# Antibody replacements at a charged site on a DUF167 protein

A site that mixes charged side chains, exposed backbone and small nonpolar patches asks a binder to satisfy polar groups while fitting closely enough to exclude water. The DUF167 domain-containing protein from unclassified Minwuia posed this problem for an antibody Fv, across a loop, a strand and neighboring helices. Nothing here was measured experimentally; structures and binding effects alike were computational predictions.

Target sequence: MLLHLHVSPGASRSRVEDWRTDPDGTQRLRVRVAAPPEKGKANRAVIRLLADVLNVAPRDIEVVRGEISRAKTVQIAGAEAELRRLLPPQPPSGAQ

Starting Fv: VH: DVQLQESGPSLVKPSQTLSLTCSVTGDSVSSGQWSWIRKFPGNRLEYMGYVQEDGEAYYNPSLKSRISITRDTSKNQYYLDLNSVTTEDTATYYCANENPAYWGQGTLVTVSA VL: DIVLTQSPATLSVTPGNSVSLSCRASQSVGVNLHWYQQKSHESPRLLIKYVVNLFSGIPSRFSGSGSGTDFTLSINSVETEDFGMYFCQQSYGDISTFGGGTKLEIK

Predicted starting complex, target first:
């Protein structure tokens, strides 16, 4: 499954927030991580948070886009329907 | 595999500082978040604060000027200091990891003249 | 502070029956809501993380549901070892808070 994120590093606490829609129509799940903005640390904290939320191993999650960006995309191994059930409800997009 | 053990006094006088130690085995206090939580008489739980991976501590605003959470990574321990205690600070004190999945056994601290 | 209100305060049940425990947040916490059990003279035990995820070793008769502000812990076919206190906890705020608890006791 591909999951689009907006990541805020340097938070006091890691947490999952709500969905937001970028100006280009991309829906991103907002997350905050208790890690410094250094990219390796922030990405590790994102993987750890999502592994807990999605009940998967950290190795099943890979940052595939936006390694140095707040707008990230992760690839998550597993059944998409099962994984989507564990996230906040995603608002419907226009056409799909 | 992760074990946490509280140690410190069971009785503290009002106006003194309550000092507790949490000894951790099976994980490193230099990784993740390490918390103090207390349970008052009457089963009310209060999250006191935590020290995170970079050594920064975050505190419950209700305890703000009285609380300090620190760590010693060489001993794999972290600490609670609560200043100027009153009888209202009588509680069972727990150390715990992030989220917390692992808790210490808890230690009852009584604040009494 | 994010206030978590648990109801009922006490729930009496005959073993074998099913129950639901409520946790309501004063503001949305999304999926950042967790459930603990605490029996007399024991430390709290994590049951469910992130609303629905059963922690390792927890029996499948426990389940969670909800999102945002309204959350439910369900116990299908209560067993005698299930009696005790149940707490919800939010991890959305900078500092976590706990609900006041629900006591599950034998009817």
């Amino acid at each position: 499954m591909l999951l689009h994120l907006h990541v805020s590093p340097g938070a006091s606490r890691s947490r999952v927030e709500d969905w937001r829609t970028d100006p280009d129509g991309t829906q991103r799940l907002r997350v905050r991580v208790a890690a410094p903005p250094e990219k390796g640390k922030a990405n590790r904290a994102v993987i750890r948070l999502l592994a807990d939320v999605l009940n998967v191993a950290p190795r099943d999650i890979e940052v595939v886009r936006g390694e140095i960006s707040r707008a990230k995309t992760v690839q998550i191994a597993g059944a998409e329907a099962e994984l989507r059930r564990l996230l906040p409800p995603q608002p419907p997009s226009g056409a799909q | 595999d992760v074990q946490l053990q509280e140690s410190g006094p069971s009785l503290v006088k009002p106006s003194q500082t309550l000092s507790l130690t949490c000894s951790v085995t099976g994980d490193s206090v230099s990784s993740g978040q390490w918390s103090w939580i207390r349970k008052f008489p009457g089963n009310r739980l209060e999250y006191m604060g935590y020290v995170q991976e970079d050594g920064e501590a975050y505190y419950n605003p209700s305890l703000k000027s009285r609380i300090s959470i620190t760590r010693d990574t060489s001993k794999n321990q972290y600490y609670l200091d609560l200043n100027s205690v009153t009888t209202e600070d009588t509680a069972t004190y727990y150390c715990a990891n992030e989220n917390p999945a692992y808790w210490g056994q808890g230690t009852l601290v009584t604040v009494s003249a | 502070d994010i206030v978590l209100t648990q109801s009922p305060a006490t729930l009496s049940v005959t073993p074998g029956n099913s129950v639901s425990l409520s946790c309501r947040a004063s503001q949305s916490v999304g999926v950042n809501l967790h459930w603990y059990q605490q029996k007399s003279h024991e430390s709290p035990r994590l049951l469910i993380k992130y609303v629905v995820n059963l922690f390792s070793g927890i029996p499948s008769r426990f389940s969670g549901s909800g999102s945002g502000t309204d959350f439910t812990l369900s116990i299908n076919s209560v067993e005698t070892e299930d009696f005790g206190m149940y707490f919800c906890q939010q991890s959305y705020g900078d500092i976590s808070t706990f609900g006041g608890g629900t006591k599950l006791e034998i009817k």

Residues are numbered sequentially along each chain, without an antibody numbering scheme.

At the start, heavy Y50 and Y58 lay against target S12. Light Y92 and D94 engaged target R15, while light V31 and N32 met target V16. Light K49, Y50 and N53 faced the helix carrying target D52 and V53. Each variant was built on the current lead, initially this design, and compared with it.

## Variant 1: heavy V29I and heavy Q52R

With heavy V29I and Q52R, predicted binding was improved. In CDR-H2, glutamine had only grazed target A11, S12 and A34, whereas the longer arginine hydrogen-bonded to the A11 backbone. Heavy position 29 made no stable contact either way. Elsewhere, heavy E53 gained a salt bridge with target R48, and light G93 bonded to target R13 as light N53 released the target D52 backbone. Neither replacement was isolated, and both entered the current lead.

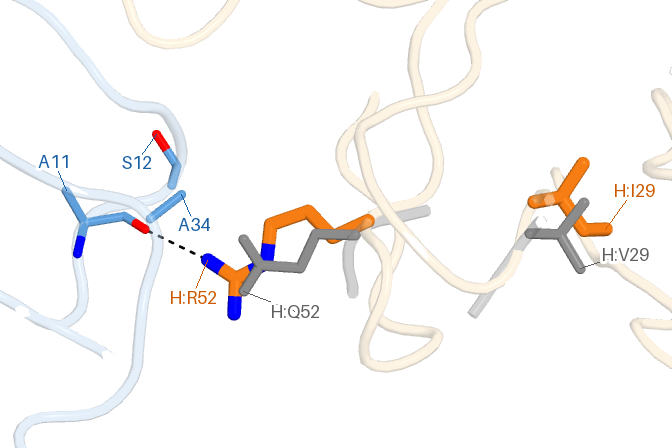
Heavy Q52R and V29I with target A11, S12 and A34, showing old side chains in gray, new ones in orange and target residues in blue. Dashes in these pictures mark polar contacts in a single prediction; the text counts only contacts that most of the models share.

## Variant 2: heavy E56K and light V52K

Heavy E56K with light V52K was predicted to be tolerated, without a clear gain. The heavy-chain charge reversal occurred at a position with no lasting target contact. In CDR-L2, valine's nonpolar contact with target L86 gave way to a lysine hydrogen bond to the target R85 backbone, perhaps an even trade. The current lead was kept.

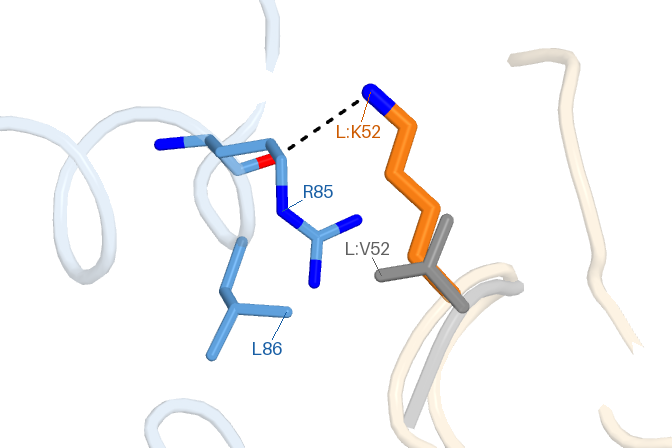
Light V52K beside target R85 and L86.

## Variant 3: heavy R52I and heavy N99D

Heavy R52I and N99D lowered predicted affinity and were dropped. Isoleucine, with no side-chain donor, lost the bond to the target A11 backbone, and the bridge from heavy E53 to target R48 also disappeared. In CDR-H3, aspartate exchanged a glancing contact with target D52 for a salt bridge to target R13, apparently too little to compensate.

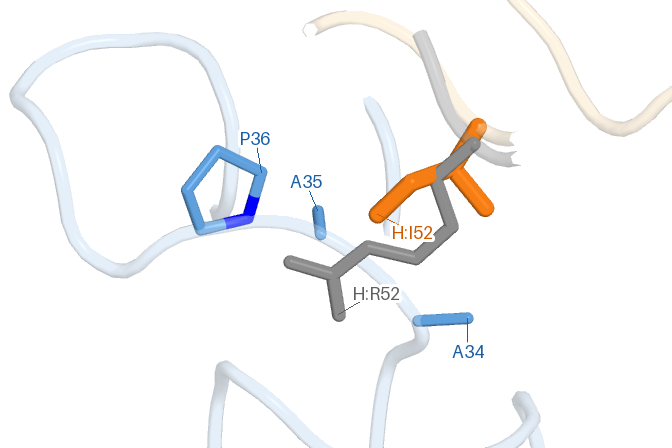
Heavy R52I near target A34, A35 and P36, with the old binder laid onto the new pose.

## Variant 4: light V31Y and light Y50V

Light V31Y with Y50V made the Fv far less likely to bind, by the model. Light V31 had rested against target V16 and P88, and light Y50 against target D52 and V53. The variant could not be placed reliably, leaving its contacts unknown. Crowding by the new ring or loss of helix coverage by the old one could be responsible. Neither replacement was kept.

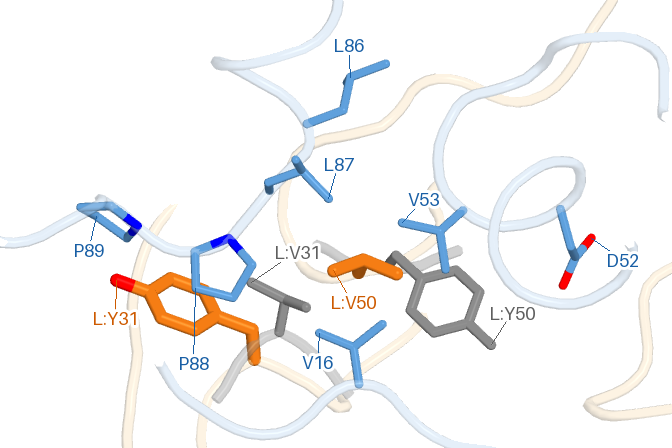
Light V31Y and Y50V with target V16, D52, V53 and L86 through P89.

## Variant 5: light N32P and light K49R

The pair light N32P and K49R was predicted to be severely damaging and was discarded. Asparagine had bonded to the target V16 backbone, and the framework lysine had formed a salt bridge with target D52. No dependable bound structure emerged. Proline may have distorted CDR-L1, while arginine, though still positive, has a broader tip that may have fitted poorly.

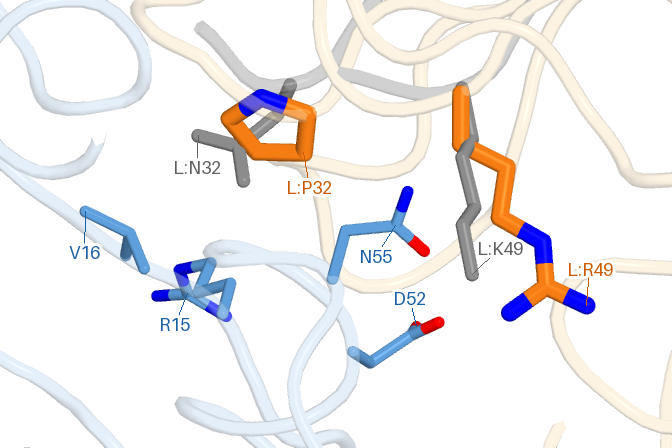
Light K49R and N32P near target R15, V16, D52 and N55, with the variant laid onto the earlier design's pose.

## Variant 6: heavy Q33E and light G30S

Predicted affinity after heavy Q33E and light G30S was higher. Where glycine had made no stable contact, serine lay against target E17 and hydrogen-bonded to its backbone. Nearby, light N32 settled against target R15 and V16, and light N53 regained its bond to target D52. Heavy position 33 lost its faint contact with target S12 and R13. A closer CDR-L1 fit seemed the likelier explanation, although the replacements were not separated. Both were carried forward.

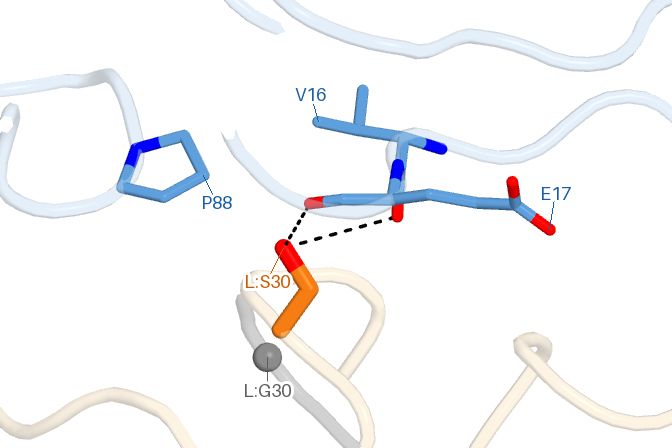
Light G30S with target V16, E17 and P88.

## Variant 7: heavy E53S and light F55M

Heavy E53S and light F55M left predicted binding essentially unchanged. In the current lead, heavy E53 only brushed target R48, so shortening it probably sacrificed little. Neither phenylalanine nor methionine at light position 55 engaged the target consistently. A salt bridge appeared between heavy E33 and target R13 without evident benefit, and the variant was not adopted.

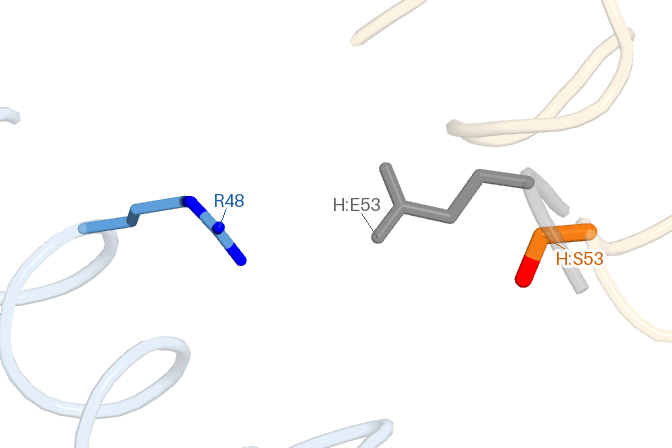
Heavy E53S and target R48.

## Variant 8: light Y92P and light S96W

With light Y92P and S96W in CDR-L3, predicted binding was sharply reduced. Proline preserved the backbone hydrogen bond and packing at target R15 but lost tyrosine's contact with target E17. Tryptophan leaned on target R13 in place of serine's hydrogen bond, and light D94 lost its salt bridge to target R15. Both arginines thus lost a polar partner, a plausible cost even though heavy E33 now paired with R13. The current lead stood.

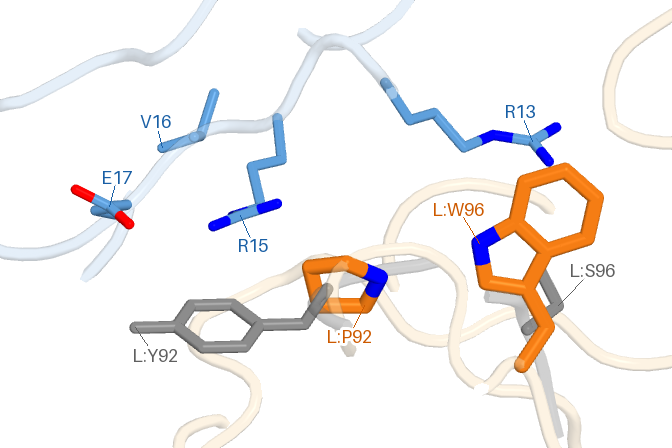
Light Y92P and S96W facing target R13, R15, V16 and E17.

## Variant 9: heavy Y58P and light N32S

Carrying heavy Y58P and light N32S, the Fv was about as likely to bind as before, by the model. Proline gave up the contact with target S12, and serine lost asparagine's packing at target R15 and V16 along with its hydrogen bond. New interactions, including light Y50 with target D52 and heavy E33 with target R13, may have compensated. Neither replacement was retained.

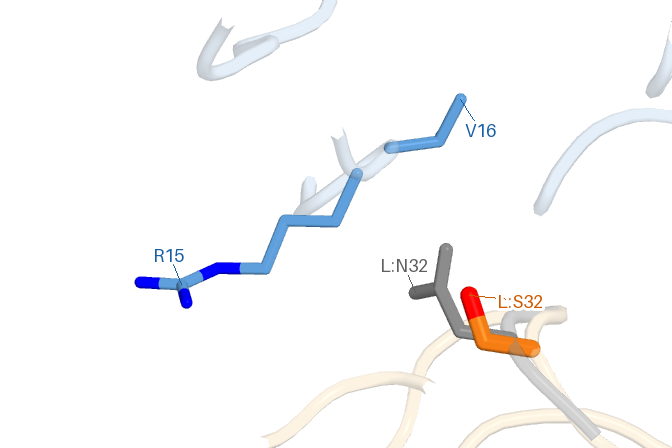
Light N32S beside target R15 and V16.

## Variant 10: light Y50F and light D94G

Light Y50F with D94G was predicted to be damaging. Phenylalanine still covered target D52 and V53 and also reached target L49. Glycine, however, lost aspartate's hydrogen bond to target S12 and its salt bridge to target R15. Removing an acid beside this basic stretch seemed the likelier cause, though the missing tyrosine hydroxyl could have contributed. The pair was set aside.

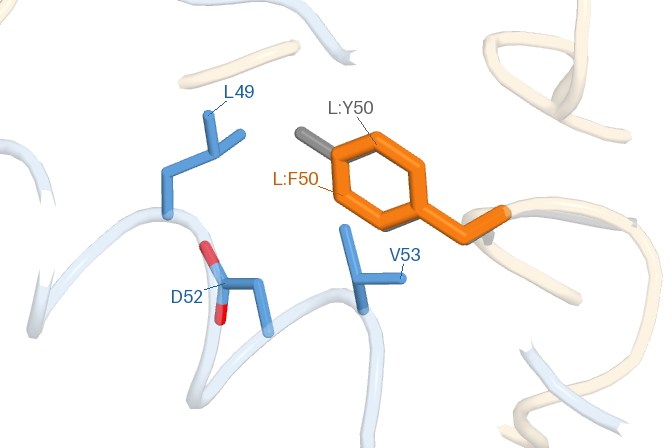
Light Y50F with target L49, D52 and V53.

## Variant 11: light V31L and light Y92E

Light V31L and Y92E gave much lower predicted affinity and were not kept. Glutamate retained the backbone bond to target R15 and found a salt bridge with target R32, but it replaced aromatic packing with a negative charge close to target E17. Leucine added contact with target L87, while its neighbors light S30 and N32 lost packing along the strand. Charge repulsion and a crowded CDR-L1 may both have mattered.

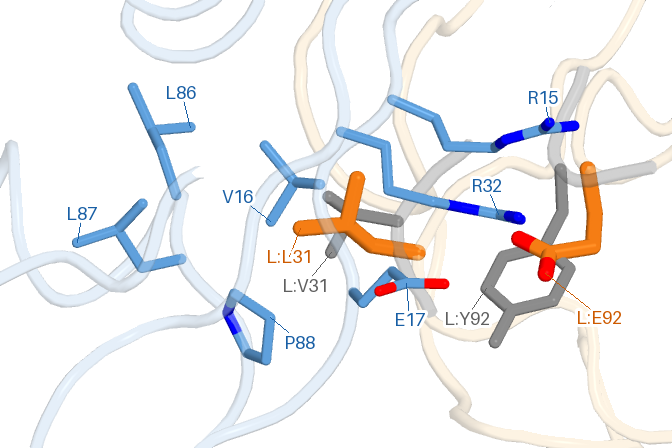
Light V31L and Y92E among target R15, V16, E17, R32 and L86 through P88.

## Variant 12: light S91D and light S96D

After light S91D and S96D, predicted binding stayed about level. Light D91 turned a marginal contact into packing, a backbone hydrogen bond and a salt bridge with target R15. Light D96 formed a salt bridge with target R13 where serine had hydrogen-bonded. The cost of stripping water from the acids, together with lost packing by light N32, may have offset these gains. The current lead remained.

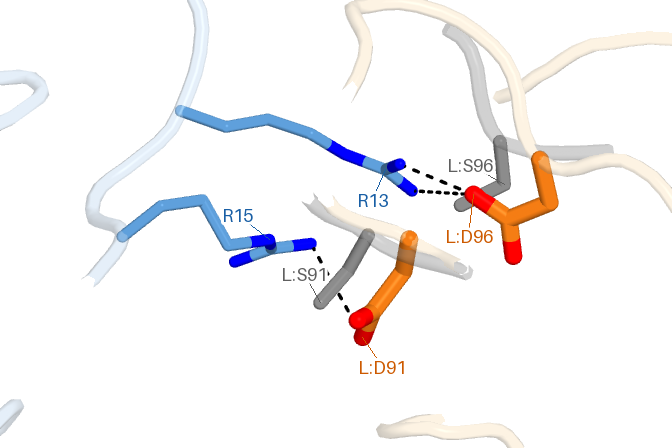
Light S91D and S96D with target R13 and R15.

## Variant 13: light Y92N and light S96E

Light Y92N with S96E made binding less likely, by the model. Asparagine kept the backbone bond to target R15 but not the ring's packing across target R15 and E17. Glutamate lay against target R13 and formed a salt bridge with it. The added charge pair apparently could not make up for the lost aromatic surface, and the variant was dropped.

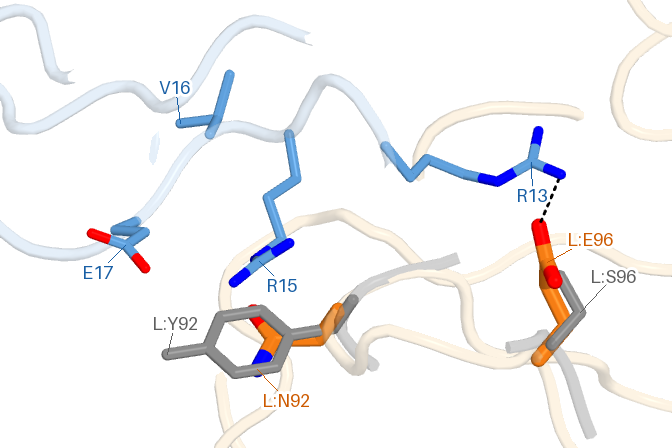
Light Y92N and S96E near target R13, R15, V16 and E17.

## Variant 14: heavy Y58G and light S91T

Heavy Y58G and light S91T were predicted to be tolerated but were not carried forward. Glycine removed the contact with target S12, while threonine, like serine, only skimmed target R13, S14 and R15. Polar contacts rearranged, with heavy E33 and light G93 engaging target R13 as light S96 let go. Together with variant 9, this suggested that the heavy Y58 ring was dispensable.

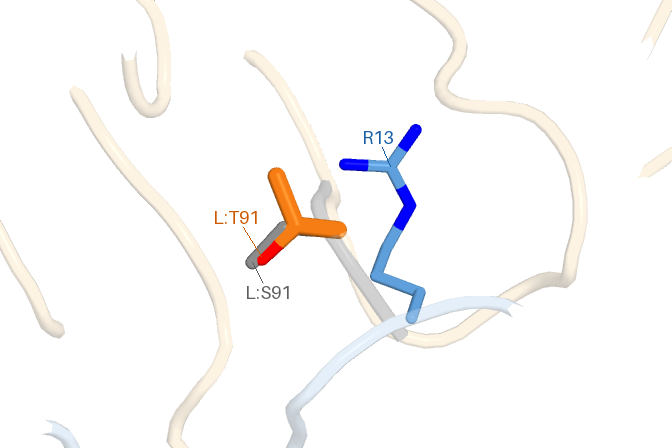
Light S91T beside target R13.

## Variant 15: heavy R52N and light N32L

Heavy R52N with light N32L greatly reduced predicted binding. The shorter heavy-chain residue lost contact with target A11 and A34. Leucine still touched target R15 and V16 but could not bond to the V16 backbone, and light V31 lost its own contact there. Since serine had also forfeited that bond without an overall penalty, nonpolar bulk against the backbone may have been the greater problem. Both replacements were discarded.

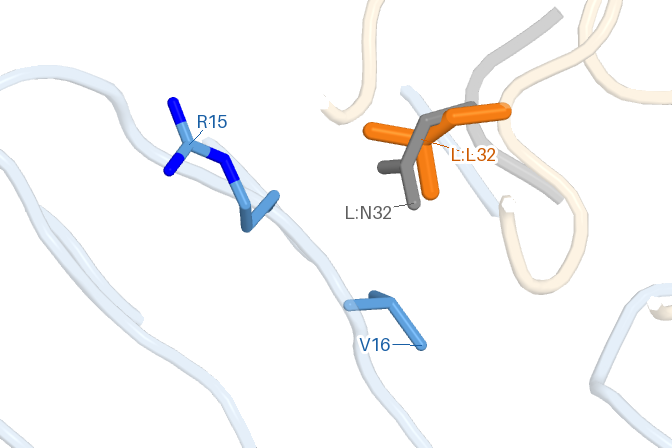
Light N32L with target R15 and V16.

## Variant 16: light V31T and light Y92E

For light V31T with Y92E, predicted affinity was lower, and the current lead was kept. Threonine held contact with target P88 but lost target V16. Glutamate again surrendered the ring's packing and sat near the like-charged target E17. The decline was smaller than in variant 11, which differed only at light position 31, suggesting that a valine-sized residue fitted better than leucine in this setting.

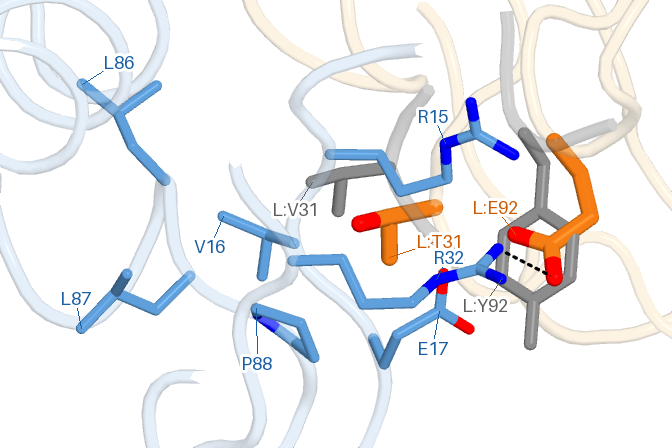
Light Y92E and V31T among target R15, V16, E17, R32 and L86 through P88.

## Variant 17: heavy W34R and light V52K

Heavy W34R with light V52K was predicted to be advantageous, and both joined the current lead. Valine had scarcely reached target L86; lysine lay along it and bonded to the target R85 backbone, despite that arginine's nearby positive charge. Heavy position 34 had no stable contact before or after, but adjacent heavy E33 gained a salt bridge with target R13. Light V52K had brought no gain in variant 2, and that bridge had appeared in unimproved variants, so the contacts did not fully explain the result.

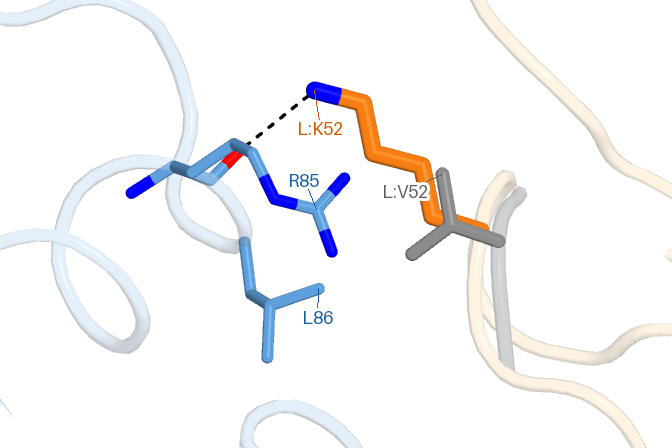
Light V52K next to target R85 and L86.

## Variant 18: heavy R52Q and light K52I

With heavy R52Q and light K52I, predicted binding barely moved. The restored glutamine bonded to the backbone of target S12 instead of A11 and touched target A34, while heavy Y50 lost its bond to S12. Isoleucine kept contact with target L86 and shed both the hydrogen bond and the like-charge approach to target R85, changes that may have cancelled. Neither replacement was adopted.

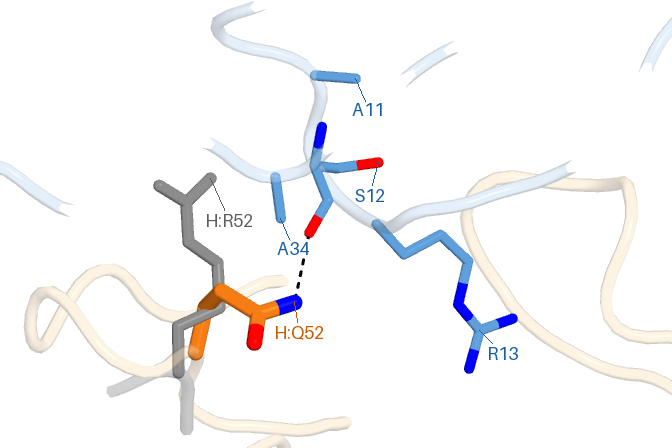
Heavy R52Q with target A11, S12, R13 and A34.

## The final design and what the predictions favor

Variant 17 was the best design overall, with a confidently modelled interface and predicted binding greatly improved over the start. It carried heavy V29I, Q33E, W34R and Q52R, with light G30S and V52K.

Final Fv: VH: DVQLQESGPSLVKPSQTLSLTCSVTGDSISSGERSWIRKFPGNRLEYMGYVREDGEAYYNPSLKSRISITRDTSKNQYYLDLNSVTTEDTATYYCANENPAYWGQGTLVTVSA VL: DIVLTQSPATLSVTPGNSVSLSCRASQSVSVNLHWYQQKSHESPRLLIKYVKNLFSGIPSRFSGSGSGTDFTLSINSVETEDFGMYFCQQSYGDISTFGGGTKLEIK

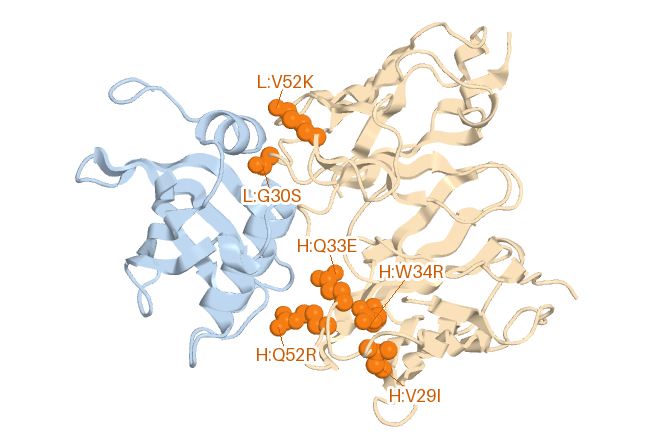
The whole final complex, with the target pale blue, the binder pale orange and side chains that differ from the start as orange spheres.

Because replacements came in pairs, preferences at single positions remain inferences. The predictions favor a light chain fitted closely along target R15 to E17: a small hydrogen-bonding residue at light 30, a compact nonpolar one at light 31, a small polar one at light 32 and tyrosine at light 92. On the helical side, they favor keeping light K49 opposite target D52, a ring at light 50 over target D52 and V53, and light N53 as a backbone partner.

Around target S12 to R15, the favored partners are polar or acidic, as with heavy E33 and Y50 and light D94 and S96, although further acids brought no clear gain. Heavy 52 appears to suit a donor long enough to reach the loop backbone, either arginine or glutamine. The predictions argue against extra bulk at light 31, proline or leucine at light 32, removal of the acid at light 94, and loss of the light 92 ring, including its exchange for a negative charge beside target E17.